User: The target is a ubiquinone biosynthesis protein from Pentapetalae: MTPIRSRAGANYEEEQARVLAASLHHVIRFGWTEAAMIAGARDVAVSPSIVGAIPRKDAALVEYFMDDCLQKLIHIIDSVDSDLVPSERIAKLVKLRLQMQAPYISKWPQALSIQAQPSNISTSFKQRAMLVDEFCNDEDTGVDWYLKRTAVGGIYSATEIYMLTDNSTDFDDTWIFLNERVRDAFDLSKTYQEVKYFAEAVGAGFTKKGF

The starting design is a 65-residue minibinder: MRRRLRRILYRVLRGSDMPHYQKVDLFYDAFFLNDDDAYRFLVRRALESPDVTDDEREILERALQ

The two are predicted to dock like this:
């Protein structure tokens, strides 16, 4: 029973998670701040003093949100994959992820600023790398792995920034921008593979083995 | 499959008492830097969790071989 008691003795981590989750409801009003976390603690009947024990405060809240979105994306990822071609699947996954932050869009520049702080940038980069890998959702390796993640990471970040100033209904302009960028990247990738395939076929022709 | 394993670990270790930033560091080291020590640590920690299903336990145990 001792291992079970050790887990029960760490209930403050579970309480911190409950407080952080409730705090999200208050971000629009208070921003990504200690004030939002104090309000969240009250919502779940936990003493606001727990906020003092949450390491890194504002960063912890933003990082919790990033992780919560990743968990939600993973939960639905297989339902998205059924009939879409790879480029359409990536665009849909990026859209689904960015829709999760739409309720917070007026405060999202603040979240980006927190993520960019020197003390936070390492964790922020790693969370985003994990997210981009889920958008790609493949088993590529080597140079193709790197190129795809770089391209998709760039599209995600560009679309995230575009979204900040989008005033269209339901961010429709953002989704058009996203689809165009994914299409452009797919067209470049297809052209690259066709040029590579042609060069290999020309090499095979020099050996007179056919195409 | 390495991706399926990583997703199992994400779910199972979400409720662990490790600070979130440490989990992020360990996941990155294990799966993006191919750090075998970080990888094995995550798998062993997940096997200690009551949240692991029987099917997932088999996958995790095989991963330590």
């Amino acid at each position: 029973m001792t291992p079970i008691r050790s887990r029960a003795g760490a209930n403050y981590e579970e309480e911190q998670a409950r407080v952080l989750a409730a705090s999200l409801h208050h971000v629009i009003r208070f921003g990504w701040t200690e004030a939002a976390m104090i309000a969240g603690a009250r919502d779940v009947a936990v003493s606001p003093s727990i906020v003092g024990a949450i390491p890194r405060k504002d960063a912890a809240l933003v990082e919790y949100f990033m992780d919560d979105c990743l968990q939600k994306l993973i939960h639905i990822i297989d339902s998205v994959d059924s009939d879409l071609v790879p480029s359409e699947r990536i665009a849909k996954l990026v859209k689904l992820r960015l829709q999760m932050q739409a309720p917070y869009i007026s405060k999202w520049p603040q979240a980006l600023s927190i993520q960019a702080q020197p003390s936070n940038i390492s964790t922020s980069f790693k969370q985003r790398a994990m997210l981009v890998d889920e958008f790609c959702n493949d088993e590529d390796t080597g140079v193709d792995w790197y190129l795809k993640r770089t391209a998709v990471g760039g599209i995600y970040s560009a679309t995230e920034i575009y979204m900040l100033t989008d005033n269209s209904t339901d961010f429709d302009d953002t989704w058009i921008f996203l689809n165009e960028r994914v299409r452009d990247a797919f067209d470049l990738s297809k052209t690259y593979q066709e040029v590579k395939y042609f060069a290999e076929a020309v090499g095979a022709g020099f050996t007179k083995k056919g195409f | 499959m390495r991706r399926r394993l990583r997703r199992i670990l994400y779910r199972v270790l979400r409720g662990s008492d490790m600070p979130h930033y440490q989990k992020v560091d360990l996941f990155y080291d294990a799966f993006f830097l191919n750090d075998d020590d970080a990888y094995r640590f995550l798998v062993r920690r997940a096997l200690e969790s009551p949240d692991v299903t029987d099917d997932e336990r088999e996958i995790l145990e095989r991963a330590l071989q």

Where do they meet?

Advisor: The binder's first two helices lie across a largely helical site, where target L70, I74 and M130 offer nonpolar surface among acidic D67, D133 and E134. All structures and binding effects here are computed predictions, not laboratory measurements.

User: In the binder's first helix, R3 pairs with target D133 and E134, while R7 pairs with E134 and touches I74, I77 and N137. What happens to affinity with R3K+R7Q?

Advisor: Predicted affinity falls sharply. The mutant has no reliable bound arrangement, so its contacts cannot be read. Changing both arginines may weaken its hold on the acidic patch.

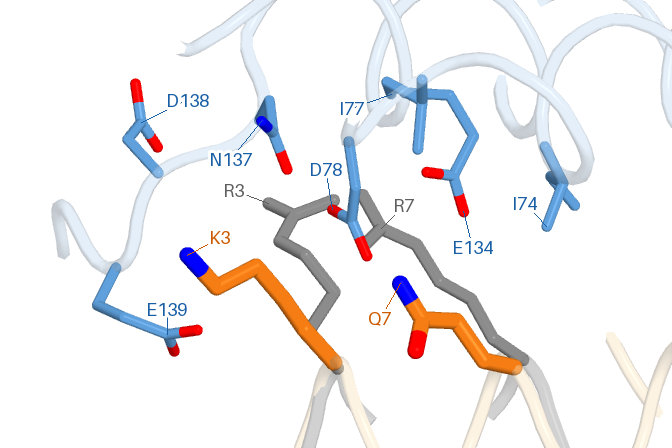
R3K+R7Q laid onto the starting pose near target I74, E134 and N137, with old side chains gray, new ones orange and target residues blue. The close-ups each come from a single predicted structure, whose polar contacts are dashed; the text counts only contacts that most of the models share.

User: Second-helix H20 touches target E63 and D67 and hydrogen-bonds to Q127. Any benefit from changing it alongside R7, as R7H+H20L?

Advisor: Yes, a predicted benefit, and this becomes the parent sequence. H7 rests against target I74 and hydrogen-bonds to E134, while L20 stays against E63 and D67. Binder R3 switches its salt bridging to target D78. The compact histidine may fit better, though neither edit is tested alone.

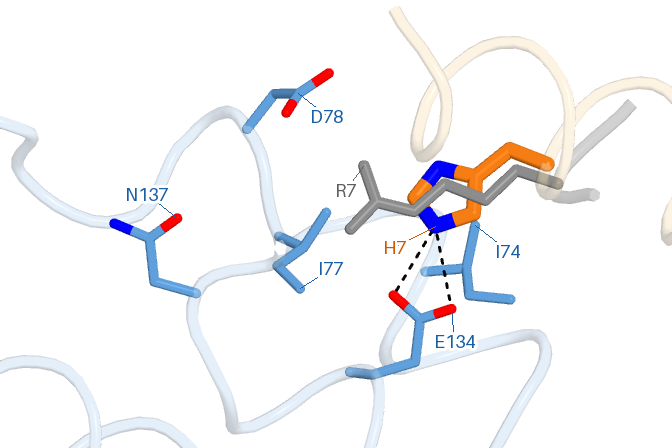
R7H beside target I74, I77 and E134.

User: Binder loop residue D17 touches target E13, and third-helix D37 has no lasting partner. What is the net effect of D17G+D37A?

Advisor: No net effect is predicted. G17 only grazes target E13 and A37 remains unengaged, suggesting neither acid contributes much.

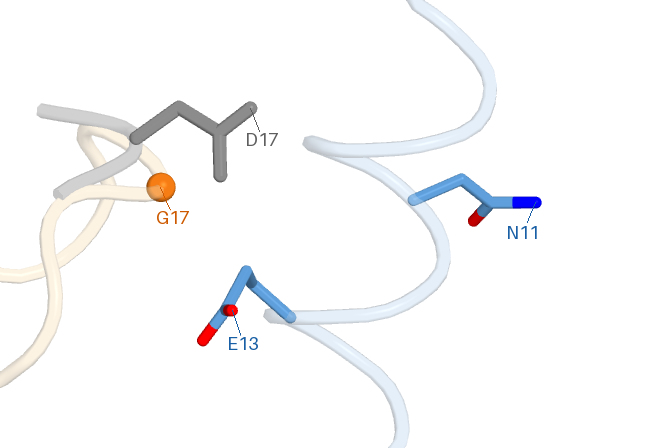
D17G near target N11 and E13.

User: Binder R3 now pairs with target D78 but sits near positive R89. How does affinity respond to R3S+D17S, which also alters that loop contact?

Advisor: Modelled affinity holds steady. S3 just brushes target N137, as S17 does E13. Losing an attraction and a repulsion together may even out.

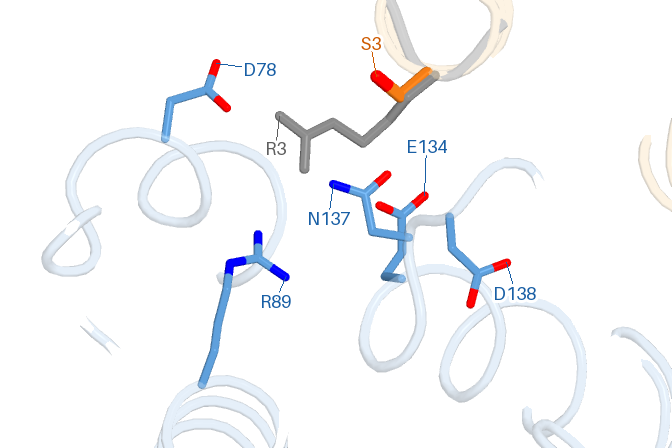
R3S near target D78, R89 and N137.

User: First-helix R14 pairs with target D67 and touches Q71, while loop P19 skims E13. Does R14K+P19D help?

Advisor: No, it is a predicted liability. K14 keeps only target Q71, and D19 puts an acid near E13. Binder K23 takes over pairing with target D67, so the contacts do not fully explain the loss.

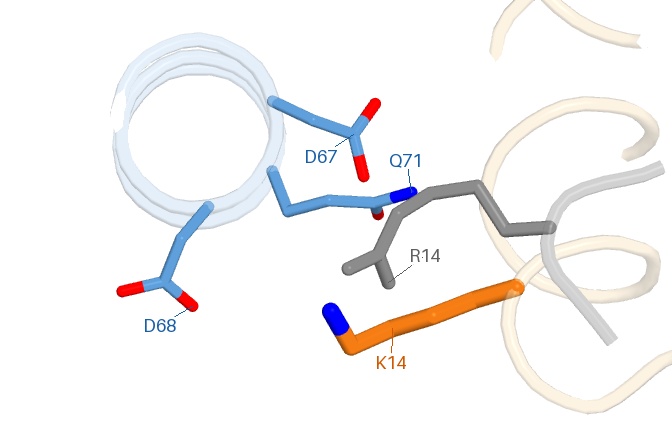
R14K beside target D67, D68 and Q71.

User: First-helix Y10 hydrogen-bonds to target D67 and nestles against L70, Q71, I74 and M130. Binder L20 lies on target E63 and D67. What is the net result of Y10Q+L20Y?

Advisor: A large net loss in computed binding. Q10 hardly reaches the nonpolar patch, although Y20 gains hydrogen bonds to target D67 and Q127. Losing the ring at position 10 plausibly outweighs them, but the bulkier Y20 could also contribute.

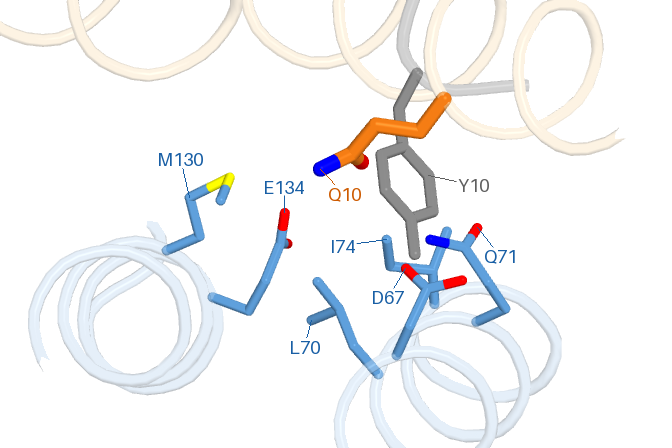
Y10Q among target L70, I74 and M130.

User: Second-helix V24 touches target T123, K126 and Q127. What happens to affinity when it changes along with Y10, in Y10F+V24D?

Advisor: Predicted affinity falls. F10 keeps the nonpolar contacts but loses the hydrogen bonds to target D67. D24 hydrogen-bonds to target Q127 yet sits close to D67, so repulsion between acids is a likely cost.

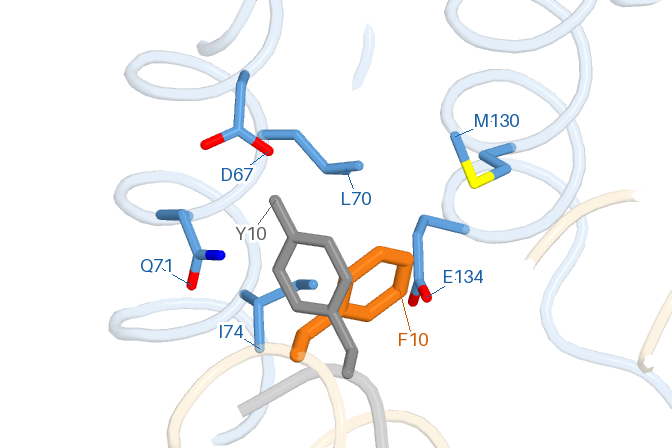
Y10F beside target D67, L70 and I74.

User: Second-helix F27 leans on target M130, and binder L20 on target E63 and D67. Any binding benefit from L20K+F27L?

Advisor: None, it is a serious predicted liability. K20 slips off those acids despite its favorable charge, and binder Y10 loses its bonds to target D67. L27 still meets target M130. Poorer packing at either edited position could be responsible.

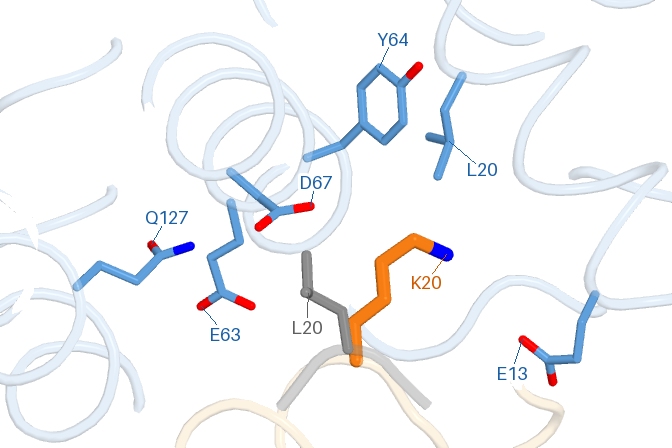
L20K near target E63, Y64 and D67.

User: What is the net effect of L20V+V24Y, at the binder positions covering target E63 and D67, and T123, K126 and Q127?

Advisor: No net change is expected. V20 keeps the leucine's partners, while Y24 reaches target L70 and M130 and hydrogen-bonds to D67. Binder R14 loses its bridge to that acid, so gains and losses may cancel.

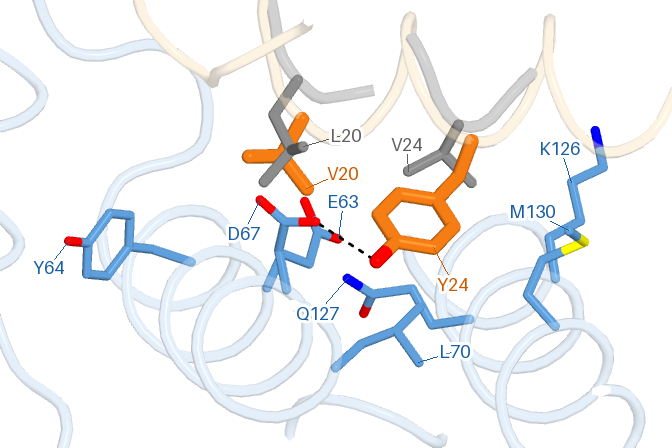
L20V+V24Y against target E63, D67, Q127 and M130.

User: Fourth-helix D55 and E61 make no lasting target contact. What does D55E+E61R do to affinity?

Advisor: It holds steady in the prediction. Neither new residue engages the target, which probably explains why even a charge reversal is tolerated.

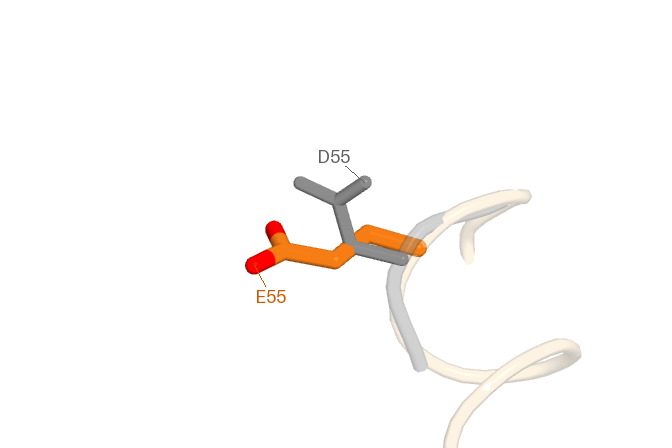
D55E, with no target residue close enough to draw.

User: Is anything gained from D17G+V24I, where the old residues touch target E13 and the T123, K126 and Q127 cluster, respectively?

Advisor: No predicted benefit, no harm. G17 largely lets go of target E13, and I24 keeps the valine's partners. The extra carbon seems to fit without adding anything.

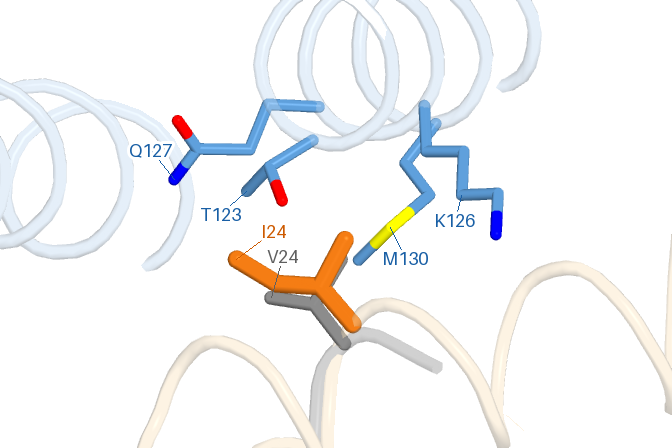
V24I beside target T123, K126 and Q127.

User: Second-helix D25 pairs with target K126, as binder R3 does with target D78. Where does R3K+D25N leave binding?

Advisor: About level, as modelled. N25 hydrogen-bonds to target K126, which apparently suffices, and K3 touches D138 while staying near R89. This tolerance casts suspicion on R7Q in the first mutant, although the parent sequence differed.

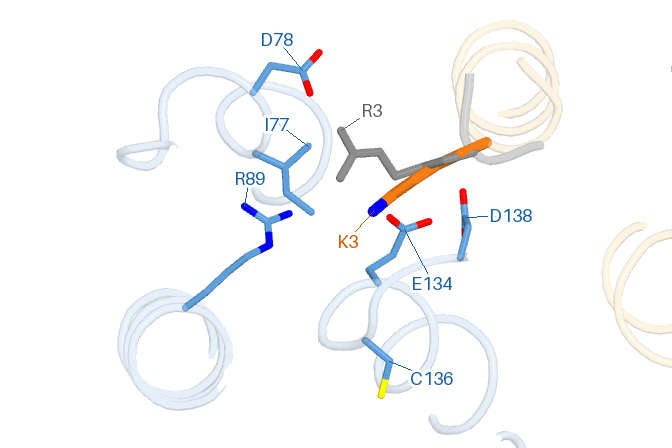
R3K near target D78, R89 and D138.

User: Second-helix Y28 lies across target F125, K126 and A129, and binder R14 bridges to target D67. What happens to affinity with R14F+Y28D?

Advisor: Computed affinity drops steeply. F14 touches target D67, D68 and Q71 but cannot form a salt bridge, and D28 retains only K126. Lost aromatic packing and lost charge pairing may both matter.

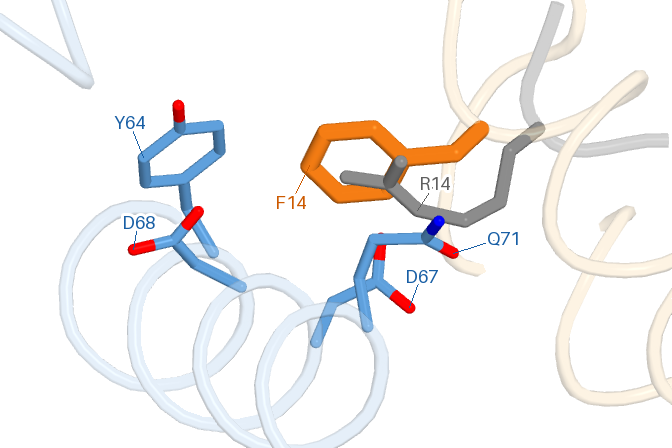
R14F beside target D67, D68 and Q71.

User: Binder loop residues M18 and P19 only graze target E13. Any benefit from M18Y+P19H?

Advisor: None, it is expected to weaken binding. Y18 reaches target I4, while H19 hydrogen-bonds to E13 and touches P55. These added contacts do not explain the loss; removing proline may loosen the loop.

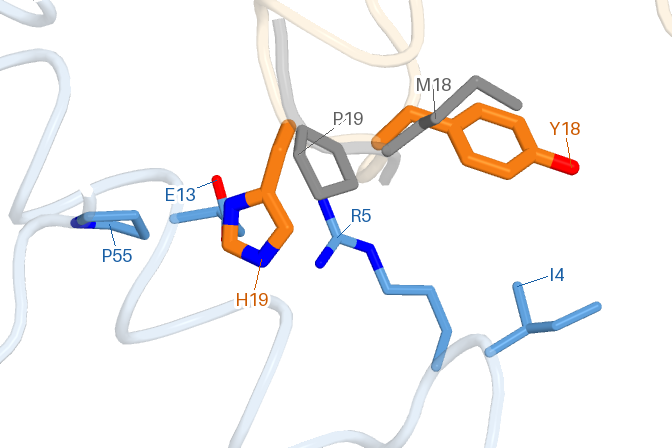
M18Y+P19H near target I4, E13 and P55.

User: Second-helix Y21 skims target R56 and T123, while binder Y10 bonds to target D67 from the nonpolar patch. What is the net effect of Y10F+Y21F?

Advisor: No net effect on predicted binding. F21 stays peripheral, and F10 still covers target L70, I74 and M130. The hydroxyl at position 10 thus seems dispensable, which points to V24D as the liability in Y10F+V24D.

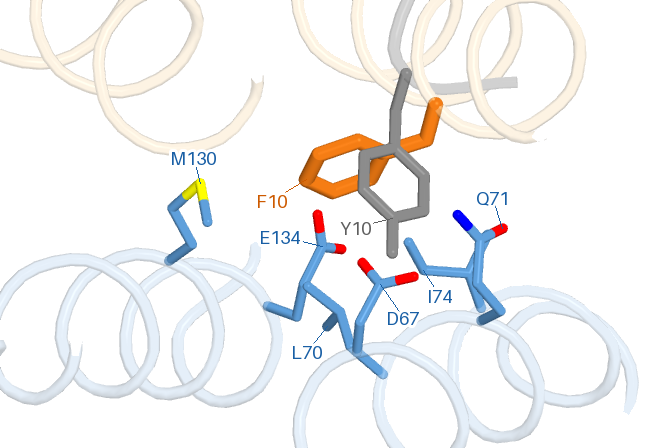
Y10F among target L70, I74 and M130.

User: With binder M18 grazing target E13 and binder F27 resting on target M130, how does affinity respond to M18K+F27D?

Advisor: Predicted affinity falls sharply, and no dependable complex emerges. Placing a charge against nonpolar target M130 is a plausible cause, though M18K cannot be cleared.

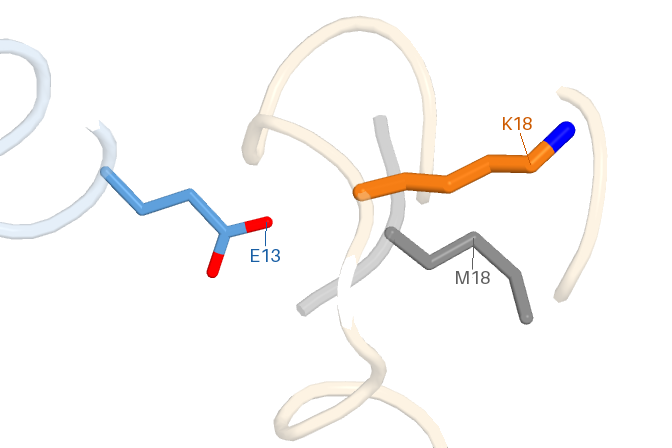
M18K near target E13.

User: Second-helix K23 has no lasting partner, and Y21 lightly touches target R56 and T123. Any benefit from Y21Q+K23R?

Advisor: Yes, a predicted benefit, and both edits join the parent sequence. Q21 settles against target R56 and hydrogen-bonds to T123, while R23 forms a salt bridge with D67. Binder R14 also picks up target D68. Flexible glutamine may suit this polar edge, and arginine may reach the acid more readily, but their contributions cannot be separated.

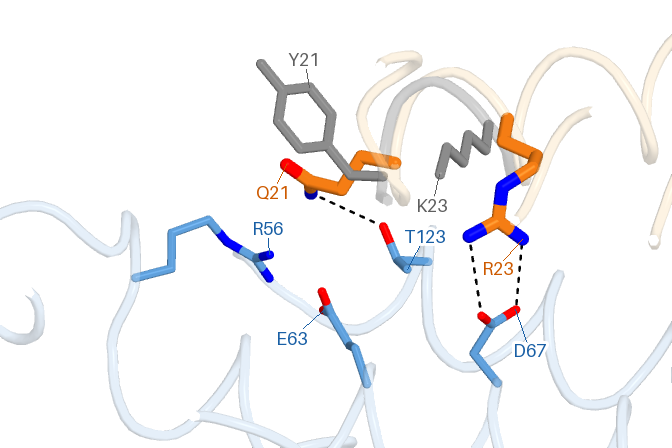
Y21Q+K23R beside target R56, D67 and T123.

User: Which design comes out best overall?

Advisor: The one carrying R7H+H20L+Y21Q+K23R, predicted to bind far better than the start: MRRRLRHILYRVLRGSDMPLQQRVDLFYDAFFLNDDDAYRFLVRRALESPDVTDDEREILERALQ

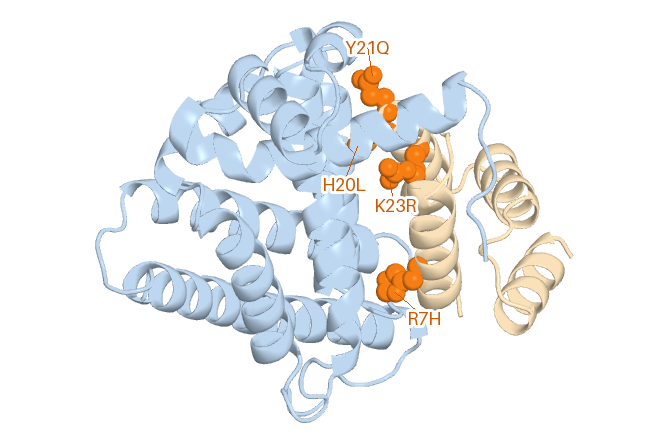
The final complex, with the target pale blue, the binder pale orange and side chains that differ from the start as orange spheres.

User: What does this target want from a binder?

Advisor: The predictions favor an aromatic core with polar edges, though paired edits make individual roles inferences. Binder position 10 suits tyrosine or phenylalanine against target L70, I74 and M130. Binder F27, Y28 and the untested F32 extend that packing around target A129 and M130.

At the edges, they favor binder R14 and R23 facing target D67, binder H7 and the untested R6 facing target E134, and binder Q21 beside target T123. Binder positions 20 and 24 suit uncharged packing residues such as leucine and valine, while positions 3, 17 and 25 tolerate the changes tried.

They argue against shrinking the core rings or making them polar, putting an acid at binder position 24 or lysine at 20, and replacing binder R14 or P19.